The starting design is a 94-residue minibinder directed at a bacterial polymer-forming cytoskeletal protein, and it has no reliably predicted position on that target. All structures and binding outcomes described here are computed, and none has been measured.

Target sequence: MQPSIGPESQKFSLFGKGSKIKGTFYLKGVTRLSSIVEGEIIMEDDEDLSIEREGEVKGLIKCFNLNIYGKLEGEIEARGKVTIYPSATFLGKINAQSISIHPGAQINMEGHTLL

Starting design: NASFSWRMQIEAAGPAEIPLPAVTAALGLLGNGVSAKEAEEYLRSRGMTVDASLKKLADFLEKNRDKKEIEYLYVDADGNPLRLKIERSSAASQ

Structure prediction before any mutation:
């Protein structure tokens, strides 16, 4: 019954809610973003990345699994599953194994398929 | 080699899932003249599951390969609908 929270978890917002930051971020551990990030977010392991309701990302995300509750504009390169929740907005390009979409999500995506 | 560009808008009435690698491969194959049956065989040869939902999408794409803009009601394996608005084009081989 009790949820398991591993000791390796880095479950914190990168910055305070509403903060605006720019750059390229190399992250490990379960990560939740509640800030506004412009640039690149690169998960160096296969832990979940979540863009929380107050979070916004403009740029590139490289990760395994991605959960979107907030806003994302740009490119997603996910090696696993992308889940887009009701409060979420996504605009841009996705490369992922699958996309799970909840009602209320606003999704506009594009891509290229090589033969 | 050939490439195939697409854009997709998605609306969901409830939680639903779309197998992106299979769908995008189907978009590309059918956009370049491969039949629905051949596309399904290719997907299976690549280890992808071709369920009824994907088969129906492939059939639809084949019948509508001349249309640049299409709308399709994709129903996932659990019966949950996704409304897809797809814009597609084919690029010359390069």
């Amino acid at each position: 019954m009790q949820p398991s929270i591993g000791p390796e978890s880095q479950k914190f917002s990168l910055f305070g809610k509403g903060s605006k930051i720019k750059g390229t971020f190399y992250l490990k551990g379960v990560t939740r973003l509640s800030s506004i990030v412009e640039g690149e977010i690169i998960m160096e392991d296969d832990e979940d990345l979540s863009i929380e309701r107050e979070g916004e990302v403009k740029g590139l995300i490289k990760c395994f699994n991605l959960n979107i509750y907030g806003k994302l504009e740009g490119e997603i390169e996910a090696r696993g599953k992308v889940t887009i929740y009701p409060s979420a907005t996504f605009l841009g390009k996705i490369n992922a194994q699958s996309i799970s979409i909840h009602p209320g999500a606003q999704i506009n995506m594009e891509g290229h398929t090589l033969l | 080699n050939a490439s195939f560009s697409w854009r997709m808008q998605i609306e969901a009435a409830g939680p639903a899932e779309i197998p992106l690698p299979a769908v995008t491969a189907a978009l590309g194959l059918l956009g370049n003249g491969v039949s629905a049956k051949e596309a399904e065989e290719y997907l299976r040869s690549r280890g992808m599951t071709v369920d009824a939902s994907l088969k129906k999408l492939a059939d639809f794409l084949e019948k509508n390969r001349d249309k640049k803009e299409i709308e399709y009601l994709y129903v996932d394996a659990d019966g949950n609908p996704l409304r897809l608005k797809i814009e597609r084009s084919s690029a010359a081989s390069q």

Once I10L/E17Y is introduced into the starting design, the predicted interaction with the target weakens. The mutations alter the branching of a hydrophobic side chain in the binder's first strand and exchange an acid for an aromatic ring in its second. Neither design docks convincingly, so contacts cannot explain the difference.

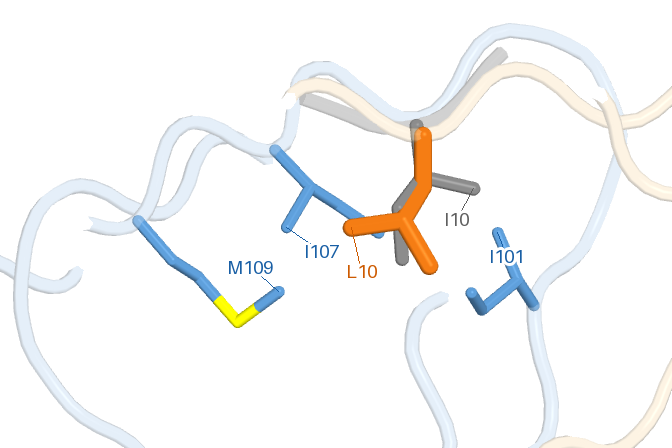
I10L is shown with target Ile101, Ile107 and Met109, with the old side chain gray, the new one orange and target residues blue. The close-ups each come from a single predicted structure, whose polar contacts are dashed; the text goes by what most predictions agree on, which may be fewer bonds.

A12M/P15F leaves the design a weaker predicted binder. Both mutations add hydrophobic bulk to the loop between the first two strands, and one removes a rigid proline, but the binder still finds no defined site.

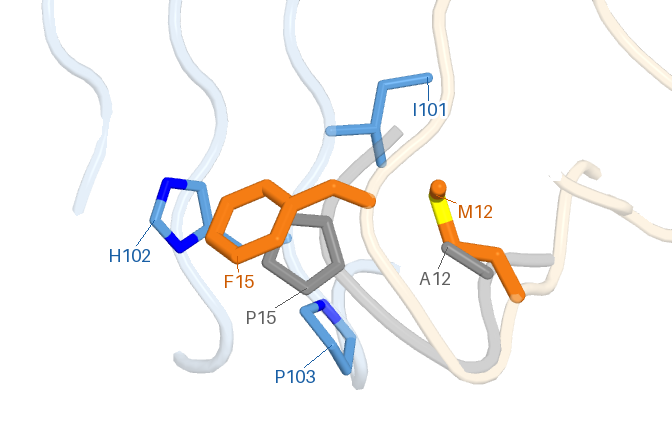
A12M/P15F is shown with target Ile101, His102 and Pro103.

The A12W/E17Q change seems to hurt predicted binding. A large indole in the loop and a neutral amide in the second strand leave the placement as uncertain as before.

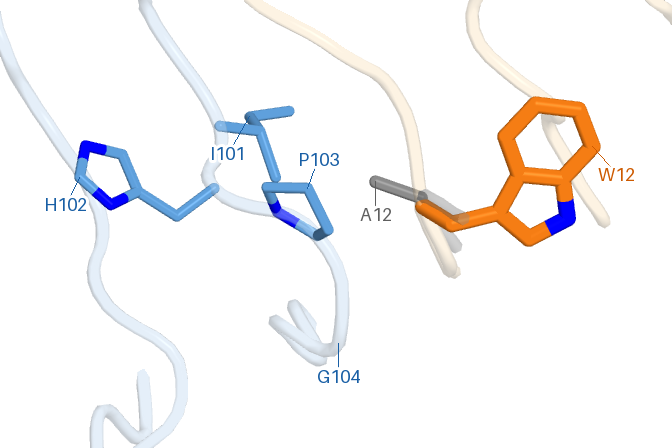
A12W is shown with target Ile101, His102, Pro103 and Gly104.

With A2K/M8Y in place, the modelled interaction weakens. The first strand gains a positive charge and an aromatic ring without acquiring a dependable pose, and the starting design remains the running best.

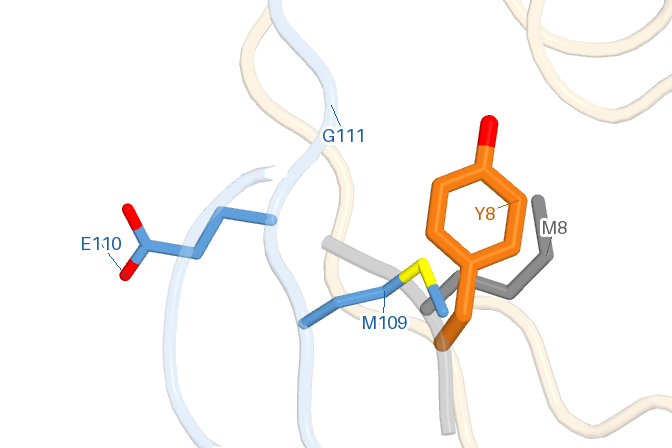
M8Y is shown with target Met109, Glu110 and Gly111.

I18L/N32Q makes the design a stronger predicted binder, and a defined complex appears. Leu18, in the second strand, forms a backbone hydrogen bond with target Ile99 and rests against that residue. Gln32, in the first helix, reaches target Thr113 and Leu115. Moving the branch point at position 18 away from the backbone may ease the fit, and glutamine reaches farther than asparagine, but their contributions cannot be separated. This mutant becomes the running best.

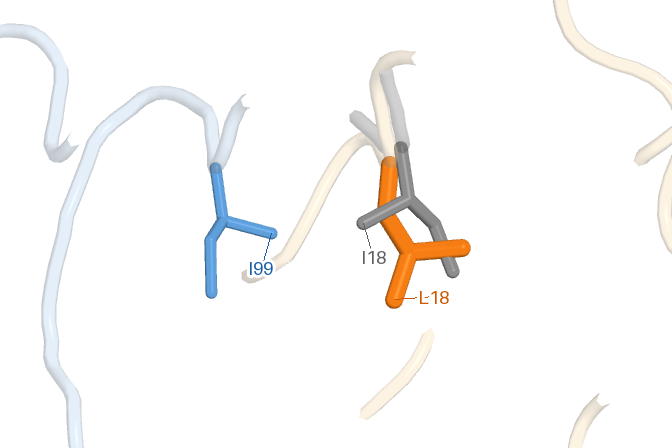
I18L is shown with target Ile99.

The M8Y/L20A change appears to hurt badly in the prediction. In the running best, Met8 pairs its backbone with target Met109 and touches that residue, while Leu20 of the first helix lies against target Ile94 and Met109. The mutant loses its defined pose. A rigid ring may crowd this hydrophobic patch, alanine may leave it underfilled, or both.

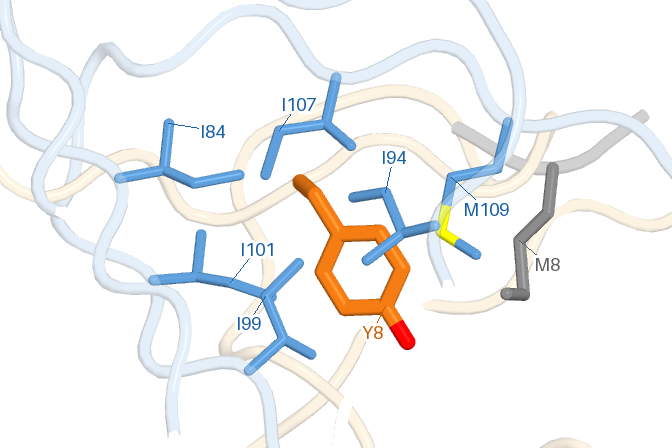
M8Y, overlaid on the earlier design's pose, is shown with target residues including Ile94, Ile99 and Met109.

Once A13K/Q94Y is introduced, the predicted interaction persists essentially unaltered. Loop residue 13 only grazes target Pro103 as either alanine or lysine, and the binder's last residue makes no lasting contact as glutamine or tyrosine. Such peripheral positions presumably have little influence, and the mutations are not retained.

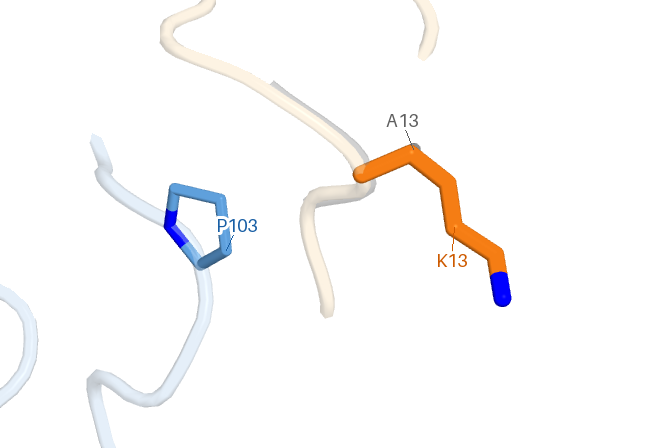
A13K is shown with target Pro103.

I10N leaves the design a much weaker predicted binder. Ile10, in the first strand, nestles against target Ile101 and Ile107 and makes a backbone hydrogen bond with the latter. With asparagine, the binder can no longer be placed reliably. A polar amide is costly to strip of water, and these aliphatic side chains offer it no hydrogen bonds in return, which probably explains the loss.

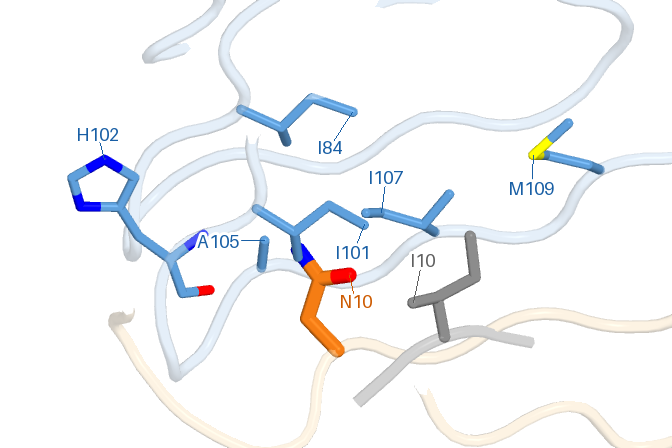
I10N, overlaid on the earlier design's pose, is shown with target residues including Ile101, Ile107 and Met109.

The W6T/L82Y change seems to hurt predicted binding severely. Trp6 lies across target Met109, Glu110 and Gly111, with a backbone hydrogen bond to Gly111, and Leu82 in the binder's fourth strand touches target Ile101. No clear pose survives. Threonine cannot cover the surface that an indole does, and tyrosine may be too large beside Ile101, so either could be responsible.

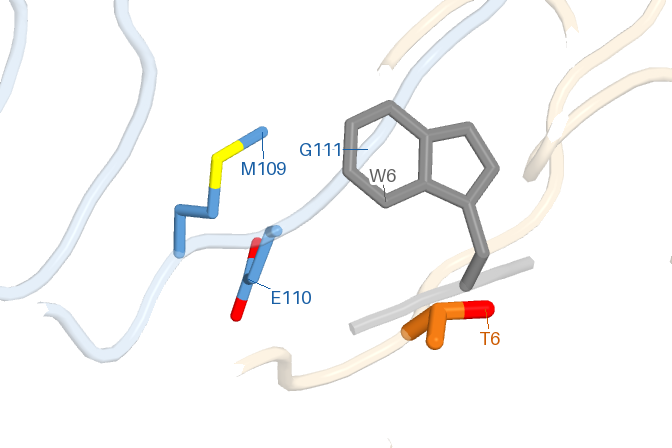
W6T is shown with target Met109, Glu110 and Gly111.

When F4E/A16P is introduced, the computed interaction weakens sharply. Phe4 and Ala16, one in each of the first two strands, form backbone hydrogen bonds with target Thr113 and Ile101, respectively, and the mutant has no settled placement. Proline lacks an amide hydrogen and tends to disrupt strand pairing, making it a plausible cause, although the new charge at position 4 may also contribute.

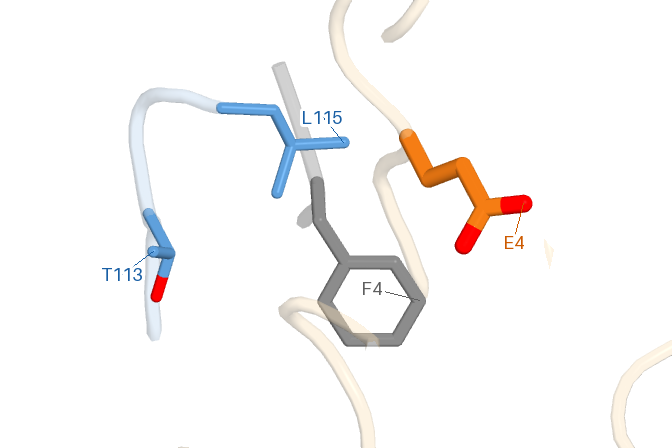
F4E, overlaid on the earlier design's pose, is shown with target Thr113 and Leu115.

F4M yields a stronger predicted binder. Met4 keeps the backbone hydrogen bond to target Thr113 and adds a contact with target Leu115, while binder Gln32 loses its contact with Thr113. The flexible, nonpolar methionine may adapt to the leucine better than a rigid phenyl ring does. F4M joins the running best.

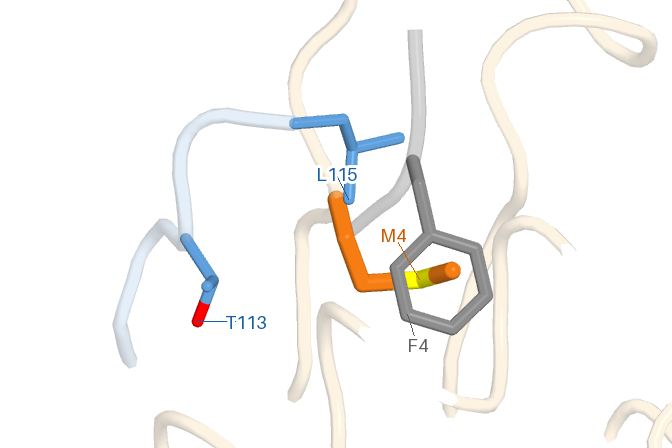
F4M, with the previous binder overlaid on the new pose, is shown with target Thr113 and Leu115.

The G14D change seems to help predicted binding greatly. Loop residue 14 only brushes target Ile101 and Pro103, both before and after, so its own contacts do not explain the gain. Elsewhere, binder Pro15 comes to rest on target Pro103 and binder Leu29 on target Leu115, while a salt bridge from binder Arg7 to target Glu110 disappears. Replacing a flexible glycine may steady the loop in a useful shape. G14D is carried forward.

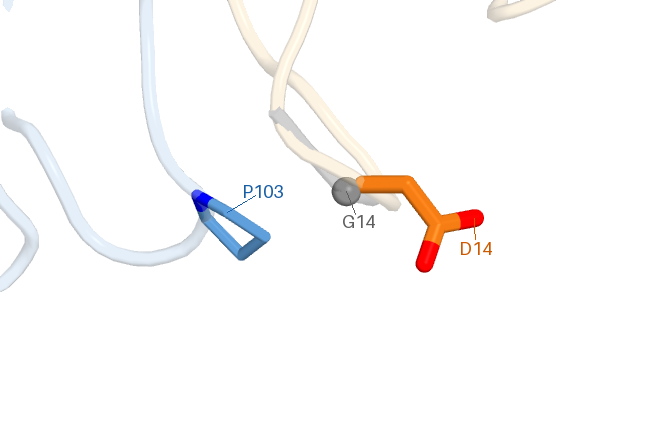
G14D is shown with target Pro103.

Once A16I is introduced, the modelled interaction weakens markedly. The backbone hydrogen bond to target Ile101 remains, and the contact lost is a distant one, between binder Leu29 and target Leu115. The contacts offer little explanation, though a bulky, branched side chain may fit poorly where alanine sits.

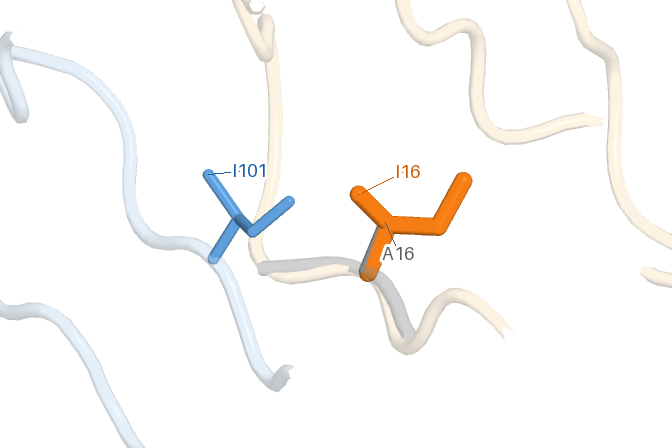
A16I is shown with target Ile101.

E17V leaves the design a far weaker predicted binder. Glu17 forms a salt bridge with target Lys81 and both touches and hydrogen-bonds to target Ser98, whereas valine holds no steady contact. The pose shifts, separating binder Ser3 from target His112 and Leu114, and binder Leu29 from target Leu115. A long polar side chain probably helps position the second strand in a way that a short nonpolar one cannot.

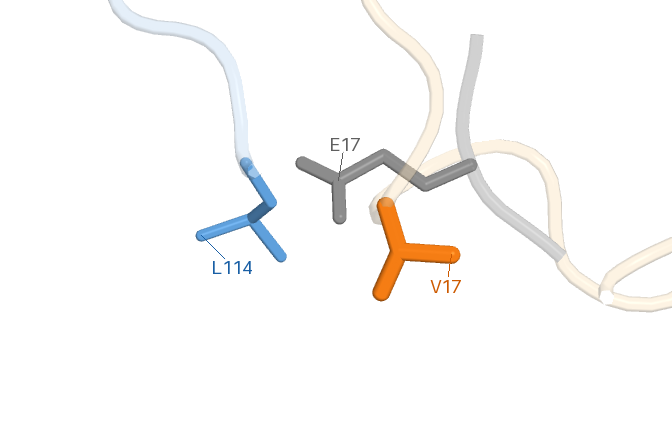
E17V, with the previous binder overlaid on the new pose, is shown with target Leu114.

The L18H change appears to hurt predicted binding heavily. Leu18 provides both backbone pairing and side-chain contact at target Ile99, and with histidine the docking becomes uncertain. A flat, polar imidazole is probably a poor match for this aliphatic surface. Since the isoleucine-bearing designs also lack a defined pose, shape may matter here as well as hydrophobicity.

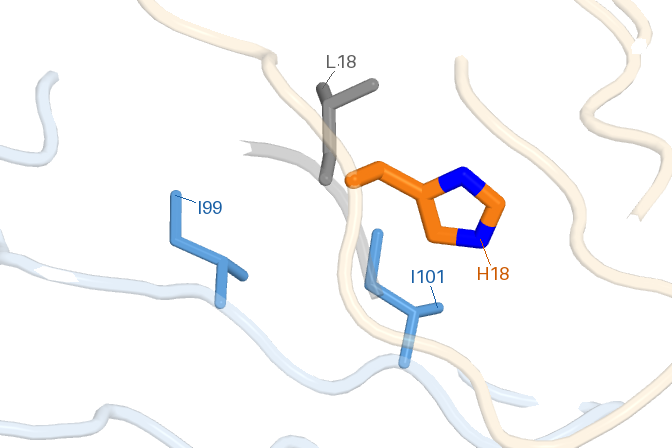
L18H is shown with target Ile99 and Ile101.

With L20I/P21A introduced into the first helix, the predicted interaction strengthens. Ile20 retains leucine's contacts with target Ile99 and Met109, trades Ile94 for Ala96 and Ser98, and gains a backbone hydrogen bond with target Gln97. Pro21 merely touches target Ala96 and Gln97, whereas Ala21 hydrogen-bonds to both through the backbone and still touches Gln97. Removing proline frees an amide hydrogen, which plausibly extends the pairing, although neither mutation is tested alone. The gain comes despite losing the contact of binder Leu29 with target Leu115 and the salt bridge from binder Glu17 to target Lys81, so neither appears essential. Both mutations enter the running best.

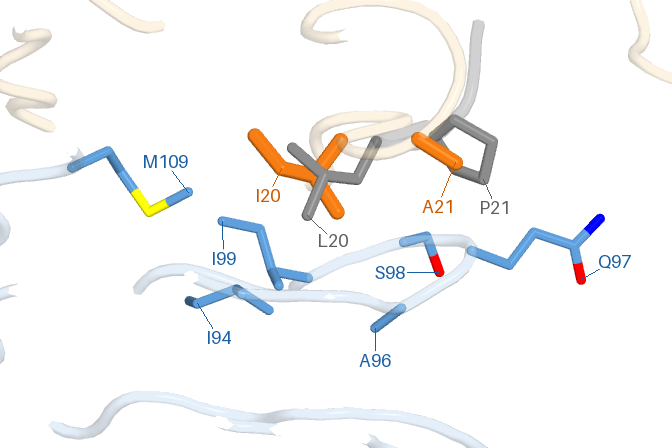
L20I/P21A is shown with target Ile94, Ala96, Gln97, Ser98, Ile99 and Met109.

P15E leaves the design a roughly equally good predicted binder. Pro15 lies against target His102 and Pro103. Glutamate keeps the former contact, gives up the latter and hydrogen-bonds to target Ser100. The polar gain may offset the lost nonpolar contact, and the running best keeps its proline.

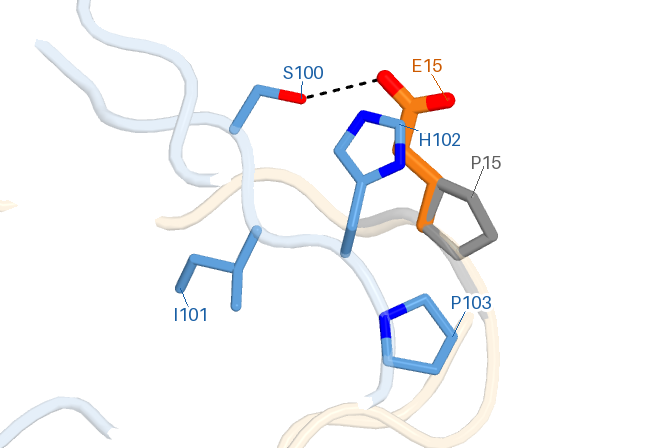
P15E is shown with target Ser100, Ile101, His102 and Pro103.

The M8K/I10L change seems to hurt considerably in the prediction. Met8 normally engages target Met109, and Ile10 engages target Ile101 and Ile107, but the mutant has no trustworthy pose. Lysine brings a charge to a hydrophobic surface, while leucine alters the shape at position 10 and favors strands less than isoleucine does. The blame cannot be assigned to either alone.

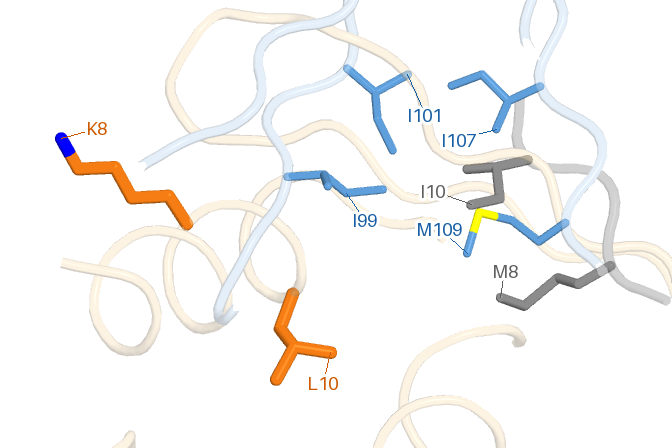
M8K/I10L, overlaid on the earlier design's pose, is shown with target Ile99, Ile101, Ile107 and Met109.

Once A12W is introduced by itself, the predicted interaction weakens greatly. Ala12 sits against target Ile101, and tryptophan abolishes the defined pose. The loop probably has little room here, consistent with the earlier paired mutants carrying methionine or tryptophan at this position.

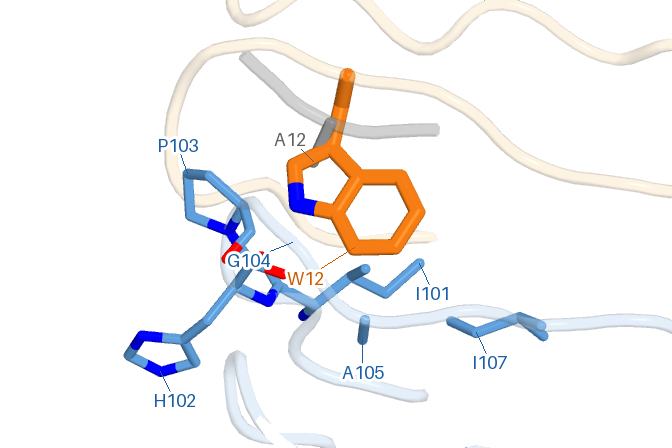
A12W is shown with target residues including Ile101, His102, Pro103 and Ile107.

The best design overall carries F4M/G14D/I18L/L20I/P21A/N32Q. It is predicted to bind far better than the starting design, with a confidently modelled interface.

Final design: NASMSWRMQIEAADPAELPIAAVTAALGLLGQGVSAKEAEEYLRSRGMTVDASLKKLADFLEKNRDKKEIEYLYVDADGNPLRLKIERSSAASQ

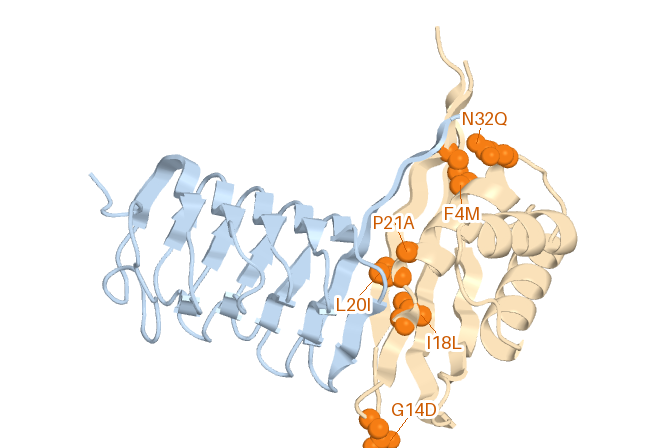
The whole final complex is shown with the target pale blue, the binder pale orange and side chains that differ from the start as orange spheres.

The predictions favor a binder that pairs its backbone with the exposed strand edges near the target's C-terminus. Binder positions 2, 4, 6, 8 and 10 follow target Leu115, Thr113, Gly111, Met109 and Ile107, while positions 16, 18, 20 and 21 follow target Ile101, Ile99, Gln97 and Ala96. Well-fitted hydrophobic side chains accompany this pairing, with the clearest evidence for methionine at 4, isoleucine at 10 and leucine at 18. Trp6, Met8, Ile20, Ala21, Gln32 and Leu82 also contribute contacts, although they are varied only in pairs. Alanine is favored at 12 and 16, aspartate over glycine at 14, and glutamate over valine at 17, whereas 13, 15 and 94 tolerate the substitutions tried. The models disfavor polar side chains facing the target's isoleucines, added bulk at 12 or 16 and, more tentatively, proline where the backbone needs to donate a hydrogen bond.